# Reading a Nanobody Interface on the Ribosomal Silencing Factor RsfS

Near the end of the RsfS chain, a tryptophan sits on a helix with its broad, flat side chain available to a partner. Tryptophan is large and mostly greasy, yet its ring nitrogen can form a hydrogen bond, so a binder can meet it with oily side chains, a polar one, or both. The target is the bacterial ribosomal silencing factor RsfS, which binds the large ribosomal subunit and hinders its joining with the small one. The binder is a nanobody, a single antibody domain that reaches its target mainly through three variable loops.

Everything below, from the structures to the binding outcomes, is computed, not measured. Whether any of these designs binds in reality is unknown. Residue numbers simply count along each chain.

Target, RsfS: MTVRLSAEHKARQAAQAALEKTAMDVMVLDVQRLSSVTDYFLVCSGKSTTHVQTISEAIREGLKAQGVRPLHAEGVAESGWVLLDYGDVLVHIFLEDTRLYYALERLWGDAPTLSLEA

Starting nanobody: QVQLQESGGGLVQAGGSLRLSCAASGNILKPIIAGWYRQAPGKERELVASIVITGVALYADSVKGRFTISRDNAKNTVYLQMNSLKPEDTAVYYCAAIIILRGDYDDDKPDIKLYWGQGTQVTVSS

The tryptophan is target Trp108. In the starting model, binder Ile33 in the first loop and Leu58 in the second rest against it, while binder Ser50 forms a hydrogen bond with it. Leu58 also covers target Val31, Leu34, Ser35 and Phe41. A second tryptophan, target Trp81, meets binder Ile32, Ile53 and Ile100. The third loop runs along target helix residues Leu100, Ala103, Leu104 and Leu107, and past Ser79, Gly80 and Leu95. This design is the first current lead.

## L29N, S50F and P110K

This mutant changes one residue in each variable loop: L29N, S50F and P110K. Its predicted binding is weaker, and the current lead stays. In the lead, binder Leu29 has no lasting contact, Ser50 hydrogen-bonds to target Trp108, and Pro110 lies against target Ser79 and Gly80. The mutant's model settles on no reliable placement, so its new contacts cannot be read. Phenylalanine cannot replace serine's side-chain hydrogen bond, which may contribute to the loss.

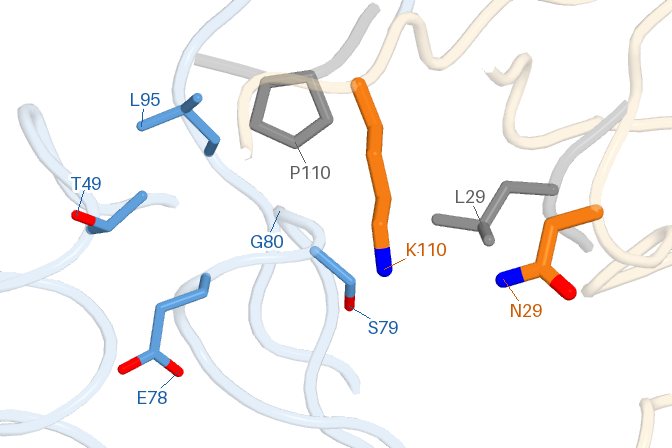
P110K and L29N near target Thr49, Glu78, Ser79, Gly80 and Leu95, with the old side chains gray, the new ones orange and the target's residues blue, laid onto the earlier pose. In every panel, a dashed line is a polar contact in that particular model; the text follows the consensus of the predictions, so the two can differ.

## I100P and K109P

Here two third-loop residues become proline, I100P and K109P. Predicted binding is essentially unchanged, so the current lead is kept. Binder Ile100 touches target Trp81 in the lead, and Lys109 lies along target Leu95. The mutant's arrangement is too uncertain to show what the prolines do. Perhaps neither original contact counts for much, but a loss and a gain could also cancel.

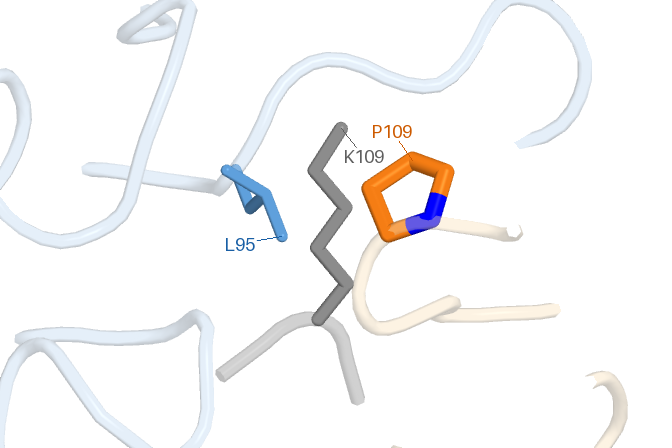
K109P beside target Leu95, laid onto the earlier pose.

## S50Y and A96P

The next mutant joins S50Y in the second loop to A96P at the start of the third. Weaker binding is predicted, and neither replacement is carried forward. Ser50 is the small partner of target Trp108, whereas Ala96 makes only slight contact with target Leu107. No dependable pose emerges for the mutant. Tyrosine retains a hydroxyl but is far bulkier than serine, so size may be the difficulty at position 50; the contribution of A96P cannot be separated.

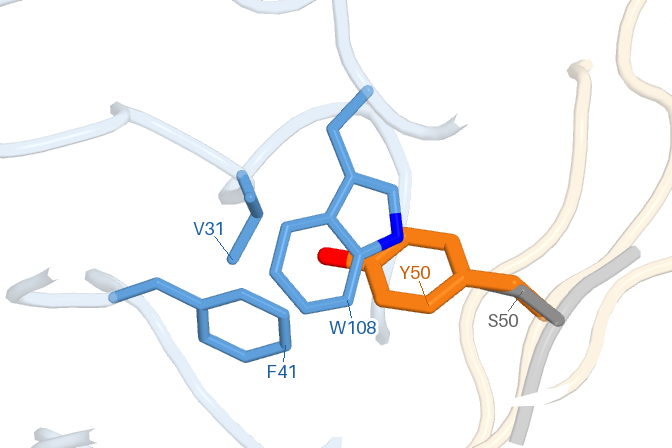
S50Y near target Val31, Phe41 and Trp108, laid onto the earlier pose.

## I33F and P110V

I33F alters the first loop and P110V the third. The mutant is predicted to bind more weakly than the current lead, which remains in place. Binder Ile33 lies on target Trp108, and Pro110 on target Ser79 and Gly80. Both replacements are still greasy, so loss of oily character does not explain the result. With the mutant's placement unresolved, the contacts offer no firmer reason.

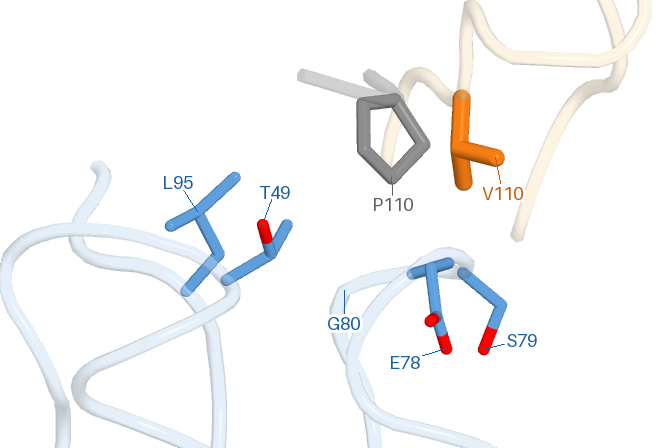
P110V near target Thr49, Glu78, Ser79, Gly80 and Leu95, laid onto the earlier pose.

## I33S, A96M and K109Y

Three replacements come together: I33S, A96M and K109Y. Again predicted binding is weaker, and the lead is unchanged. Ile33 loses most of its greasy surface on becoming serine, which probably suits target Trp108 less well. Ala96, only lightly in touch with target Leu107, becomes much larger, and Lys109, which lies along target Leu95, gives up its positive charge. The model leaves the mutant's own contacts unclear, and the three effects remain entangled.

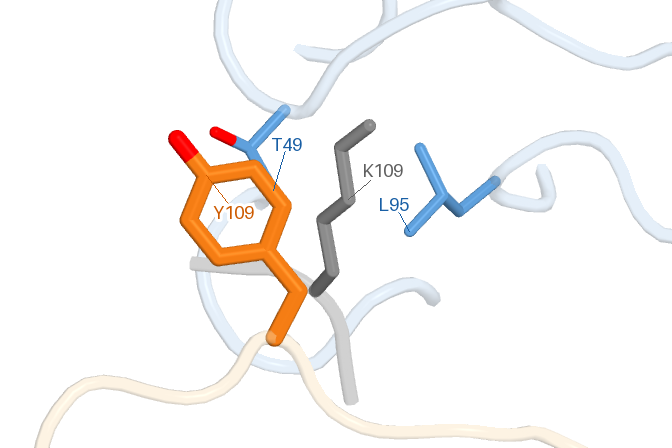
K109Y near target Thr49 and Leu95, laid onto the earlier pose.

## I32V, I53F and A57N

This mutant carries I32V in the first loop, with I53F and A57N in the second. Its predicted binding falls below that of the current lead, so all three are dropped. Ile32 rests on target Trp81 and Phe94, and Ile53 also meets Trp81. Ala57 bonds to target Ser35 through its own backbone, so A57N does not directly remove the bonding group. The mutant's pose is not trustworthy, and the old contacts do not single out a cause.

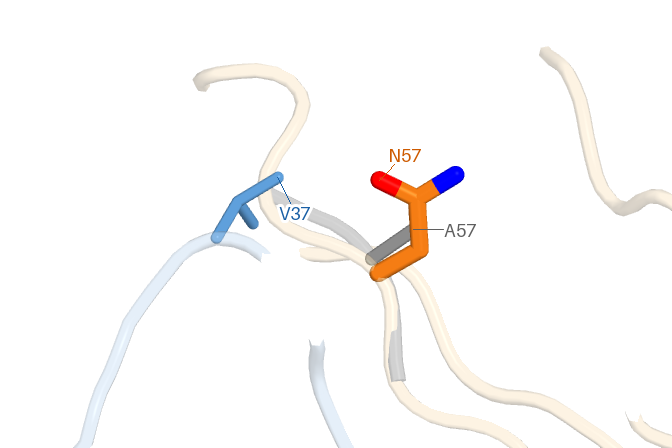
A57N near target Val37.

## K109L, D111E and L114T

All three replacements, K109L, D111E and L114T, lie in the third loop. Weaker predicted binding follows, and the current lead stands. Lys109 touches target Leu95; Asp111 pairs with target Arg99 but sits near the like-charged Asp97; Leu114 lies against target Ala103 and Leu107. D111E preserves the charge, while L114T shortens a greasy side chain and makes it more polar. That last change may cost oily contact, although the mutant has no settled pose to confirm it.

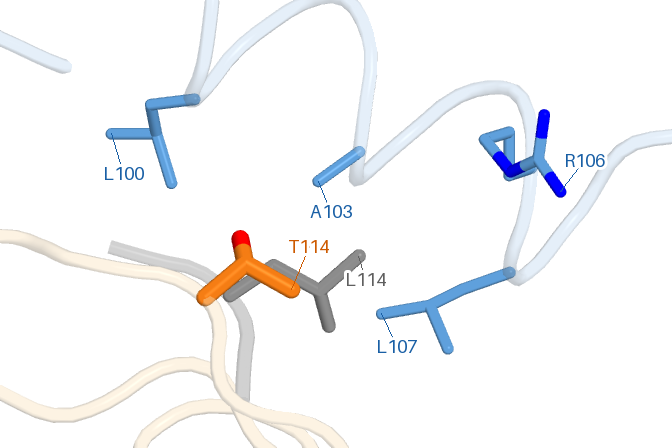
L114T near target Leu100, Ala103, Arg106 and Leu107.

## I33Q and S50F

I33Q and S50F change two neighbors of target Trp108 at once. The mutant's predicted binding is weaker, leaving the current lead as it was. Before the change, greasy Ile33 rests on the tryptophan while polar Ser50 hydrogen-bonds to it. The replacements reverse those characters, which is plausibly a poor match for the existing arrangement. The mutant's interface is not modelled with confidence, so this stays an inference about the pair.

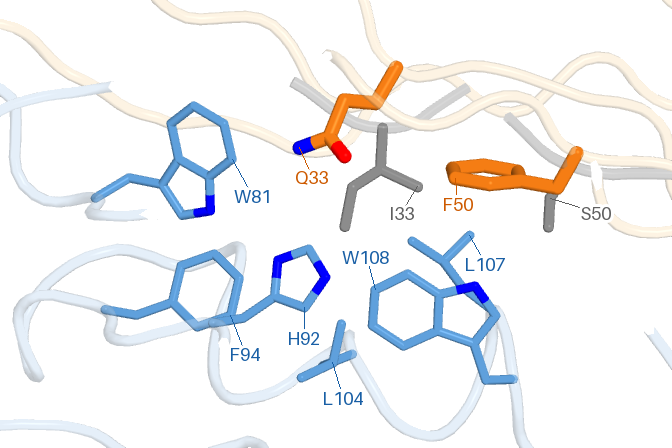
I33Q and S50F near target Trp81, His92, Phe94, Leu104, Leu107 and Trp108.

## L58W and I98M

L58W enlarges a second-loop residue, and I98M substitutes a flexible side chain in the third. Predicted binding is weaker; the current lead does not change. Leu58 already touches target Val31, Leu34, Ser35, Phe41 and Trp108, and Ile98 meets target Leu100, Leu104 and Leu107. Tryptophan may be too large for so crowded a spot, but the uncertain model cannot show this, nor how much I98M contributes.

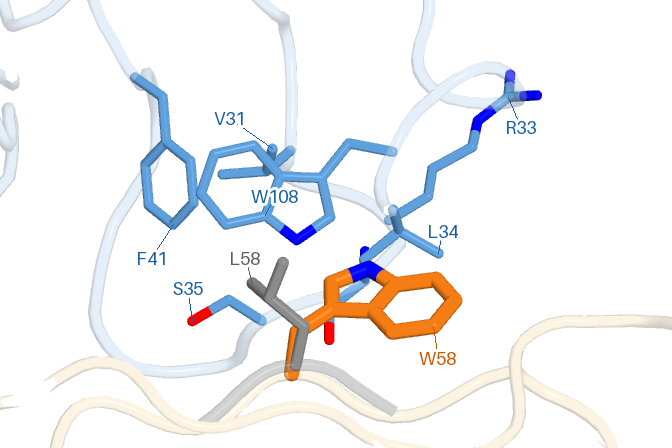
L58W among target Val31, Arg33, Leu34, Ser35, Phe41 and Trp108, laid onto the earlier pose.

## L29V, I32A and S50R

The mutant combines L29V and I32A in the first loop with S50R in the second. It, too, is predicted to bind more weakly, and the lead persists. Leu29 has no steady partner. Ile32 covers target Trp81 and Phe94, and alanine offers much less surface for that role. S50R puts a long, charged side chain where a small one bonds to target Trp108. Either loss could matter, but no reliable new contacts help to divide the blame.

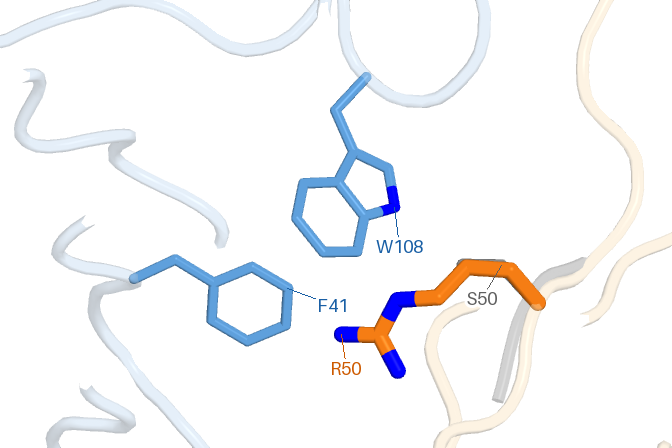
S50R near target Phe41 and Trp108, laid onto the earlier pose.

## I98L, I100Q and K109R

Three third-loop residues change here: I98L, I100Q and K109R. Predicted binding is far stronger, and this mutant becomes the current lead, carrying all three forward. Leu98 now meets target Phe94 and Leu100, where Ile98 met Leu100, Leu104 and Leu107. Gln100 gives up target Trp81 for a side-chain hydrogen bond to the backbone of target Ser79. Arg109 keeps Lys109's contact with target Leu95 and adds a hydrogen bond to the backbone of Glu96. Elsewhere, binder Ile33 gains Leu107 and Val52 gains Trp108. The added polar bonds likely help, though the three replacements are not separated.

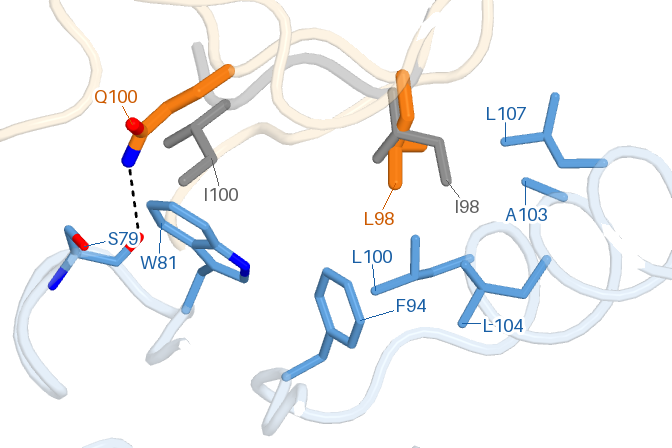
I98L and I100Q near target Ser79, Trp81, Phe94, Leu100, Ala103, Leu104 and Leu107.

## T54N, Y105D and D111K

To that lead, this mutant adds T54N in the second loop and Y105D and D111K in the third. Predicted binding is stronger, so it becomes the current lead with all three included. Asn54 retains Thr54's contact with target Leu83 and gains a hydrogen bond to target Asp85, a likely contributor. Positions 105 and 111 have no steady target contact before or after, so their share is unexplained. Nearby, binder Leu47 reaches target Leu34, and Val52 exchanges Trp108 for Leu83.

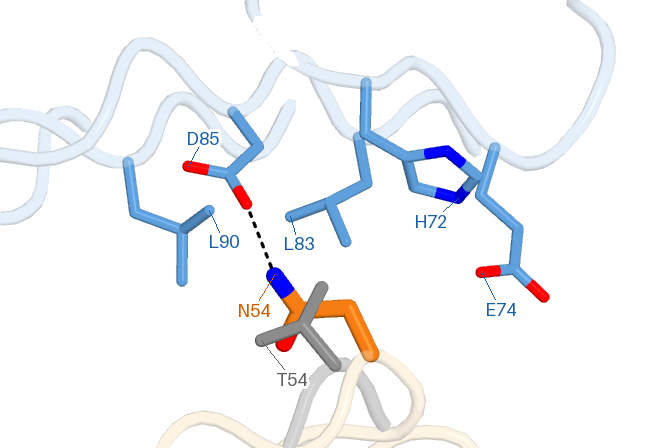
T54N near target His72, Glu74, Leu83, Asp85 and Leu90.

## N54T and L98I

N54T and L98I restore two residues of the starting design while leaving the other carried replacements in place. The mutant is predicted to bind far more weakly, and the current lead keeps Asn54 and Leu98. Thr54 still touches target Leu83 but loses the hydrogen bond to Asp85. Ile98 returns to target Leu100, Leu104 and Leu107, leaving Phe94. Binder Ile112 gains Leu100, yet Ile33, Leu47 and Val52 each lose a contact. The missing polar bond probably matters, but the pair is tested only together.

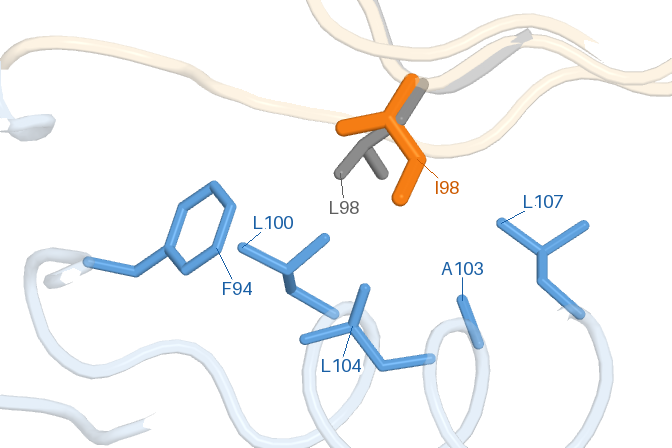
L98I near target Phe94, Leu100, Ala103, Leu104 and Leu107.

## I53L, N54D and L58V

Three second-loop replacements, I53L, N54D and L58V, make up this mutant. Its predicted binding is far weaker, and the lead is retained. Ile53 rests on target Trp81, Asn54 bonds to target Asp85, and Leu58 spans the group around target Phe41 and Trp108. N54D places a negative charge near the negative Asp85, so repulsion is a reasonable suspicion. The mutant's pose is unresolved, and the two greasy replacements may also contribute.

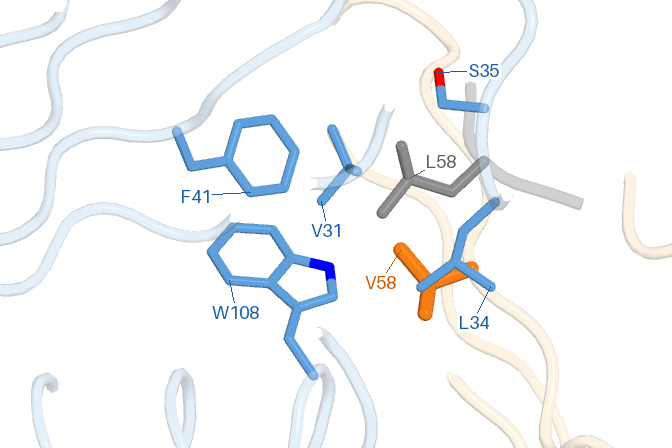
L58V near target Val31, Leu34, Ser35, Phe41 and Trp108.

## N54T, V56T and L114E

N54T and V56T alter the second loop, and L114E the third. Far weaker binding is predicted, and none of the three is adopted. In the lead, Asn54 holds target Asp85, Val56 lies against target Phe41 and Leu90, and Leu114 covers target Ala103 and Leu107. L114E puts a charged side chain in greasy surroundings, a probable handicap. Since the model gives no dependable placement, the individual costs cannot be assigned.

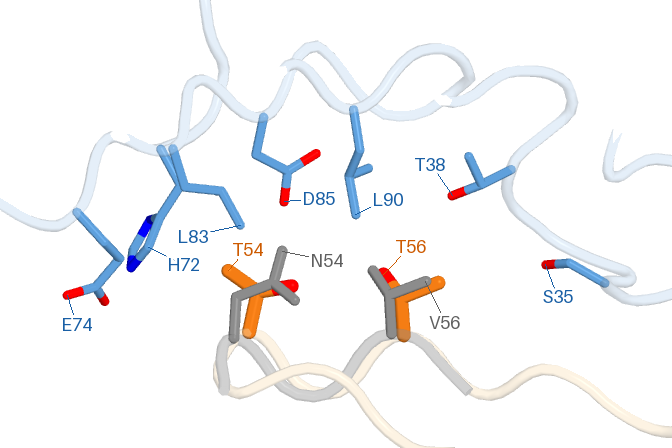
V56T and N54T near target Ser35, Thr38, His72, Glu74, Leu83, Asp85 and Leu90.

## I53Y and I112T

This mutant pairs I53Y in the second loop with I112T in the third. Predicted binding is stronger, and both replacements enter the current lead. Tyr53 keeps Ile53's contact with target Trp81 and extends to Glu74, which may well help. Ile112 had touched target Phe94, whereas Thr112 has no steady partner. Binder Ala57 regains its backbone hydrogen bond to target Ser35, and Gln100 now also rests on Ser79. Leu47 and Val52 each give up a contact, so the gain is not uniform.

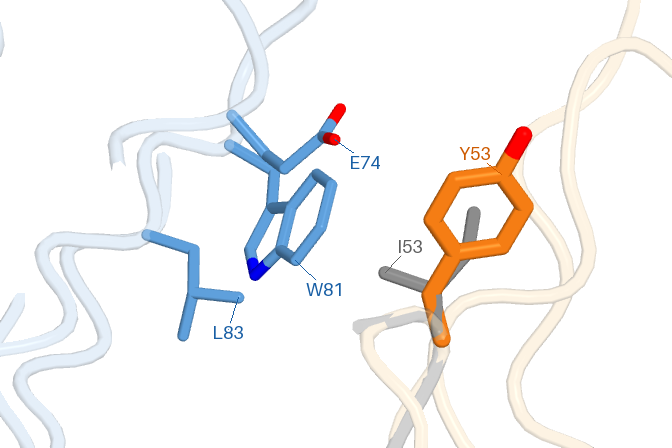
I53Y near target Glu74, Trp81 and Leu83.

## Y53R, Y59F and L114F

Y53R and Y59F fall in the second loop, L114F in the third. The mutant's predicted binding is far weaker, so the current lead is unchanged. Arg53 forms a salt bridge with target Glu74 but loses Trp81; the new charge pairing apparently does not make up for the overall losses. Phe59 preserves the backbone-to-backbone hydrogen bond with target Leu34. Phe114 keeps Ala103 and Leu107 but loses Arg106. Binder Lys30, Val52 and Gln100 also lose contacts, with Trp81, Phe41 and Ser79 respectively.

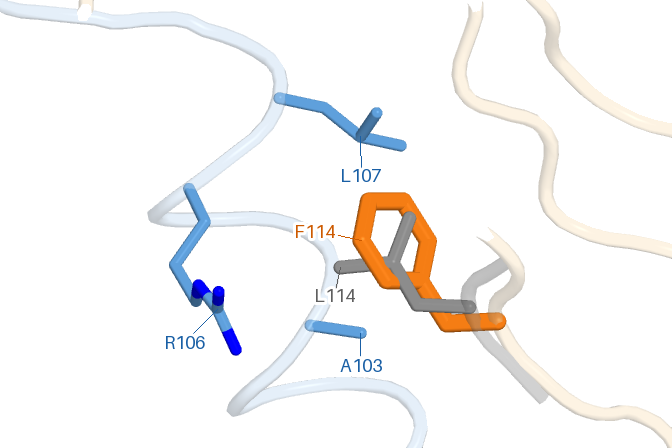
L114F near target Ala103, Arg106 and Leu107.

## I33S and L98H

I33S and L98H replace two greasy side chains with more polar ones. Predicted binding is far weaker, and the current lead holds. Ile33 had rested on target Leu107 and Trp108, and Leu98 on target Phe94 and Leu100. Less oily surface at these points is the likely problem, although the mutant's uncertain pose prevents a direct comparison and the two replacements are not isolated.

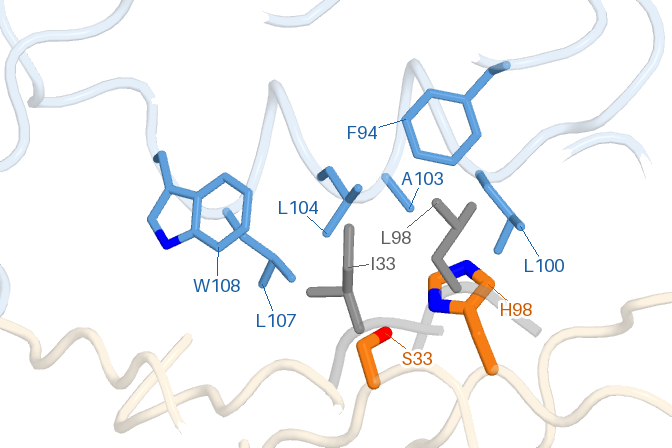
L98H and I33S near target Phe94, Leu100, Ala103, Leu104, Leu107 and Trp108.

## The best design

The overall best is the mutant that introduced I53Y and I112T. It also carries I98L, I100Q, K109R, T54N, Y105D and D111K, and its predicted binding is far stronger than that of the starting design.

Best nanobody: QVQLQESGGGLVQAGGSLRLSCAASGNILKPIIAGWYRQAPGKERELVASIVYNGVALYADSVKGRFTISRDNAKNTVYLQMNSLKPEDTAVYYCAALIQLRGDDDDDRPKTKLYWGQGTQVTVSS

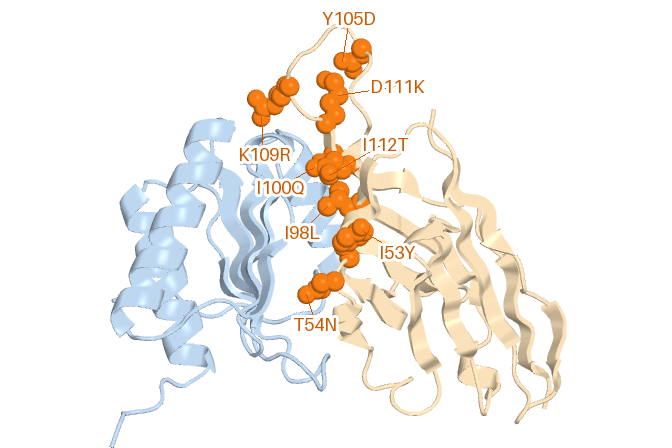
The whole complex, with the target pale blue, the binder pale orange, and the side chains that differ from the start shown as orange spheres.

## What RsfS wants from a binder

Around target Trp108, the predictions favor greasy side chains at binder positions 33 and 58 and a small polar one at 50. Isoleucine, leucine and serine fill these roles; every mutant that changes one of them is predicted to be weaker, though always alongside other replacements. Large or charged residues at 50 are best avoided.

Toward target Trp81 and Asp85, the best model has tyrosine at 53 and asparagine at 54. Tyr53 touches both Trp81 and Glu74, while arginine there keeps only Glu74 and appears in a far weaker mutant. Being aromatic may not be enough, since phenylalanine at 53 appeared in a weaker mutant, albeit in an earlier lead. At 54, a neutral side chain that can bond to Asp85 seems preferable to threonine or to negatively charged aspartate.

Along the third loop, the predictions favor leucine at 98 and 114 against the target's greasy patches, glutamine at 100 for Ser79, and arginine at 109, which in the best model pairs with Glu96 while touching Leu95. Proline at 110 is worth keeping, since both mutants that replace it are weaker. Polar or charged residues at 114 look risky, and even phenylalanine there accompanies a large loss.

The gains at 105, 111 and 112 came in company and without steady contacts to explain them, so they make poor general rules. The broader pattern is safer: keep the oily core around the tryptophans, add polar groups where the target offers a partner, and do not trade greasy contact for charge alone.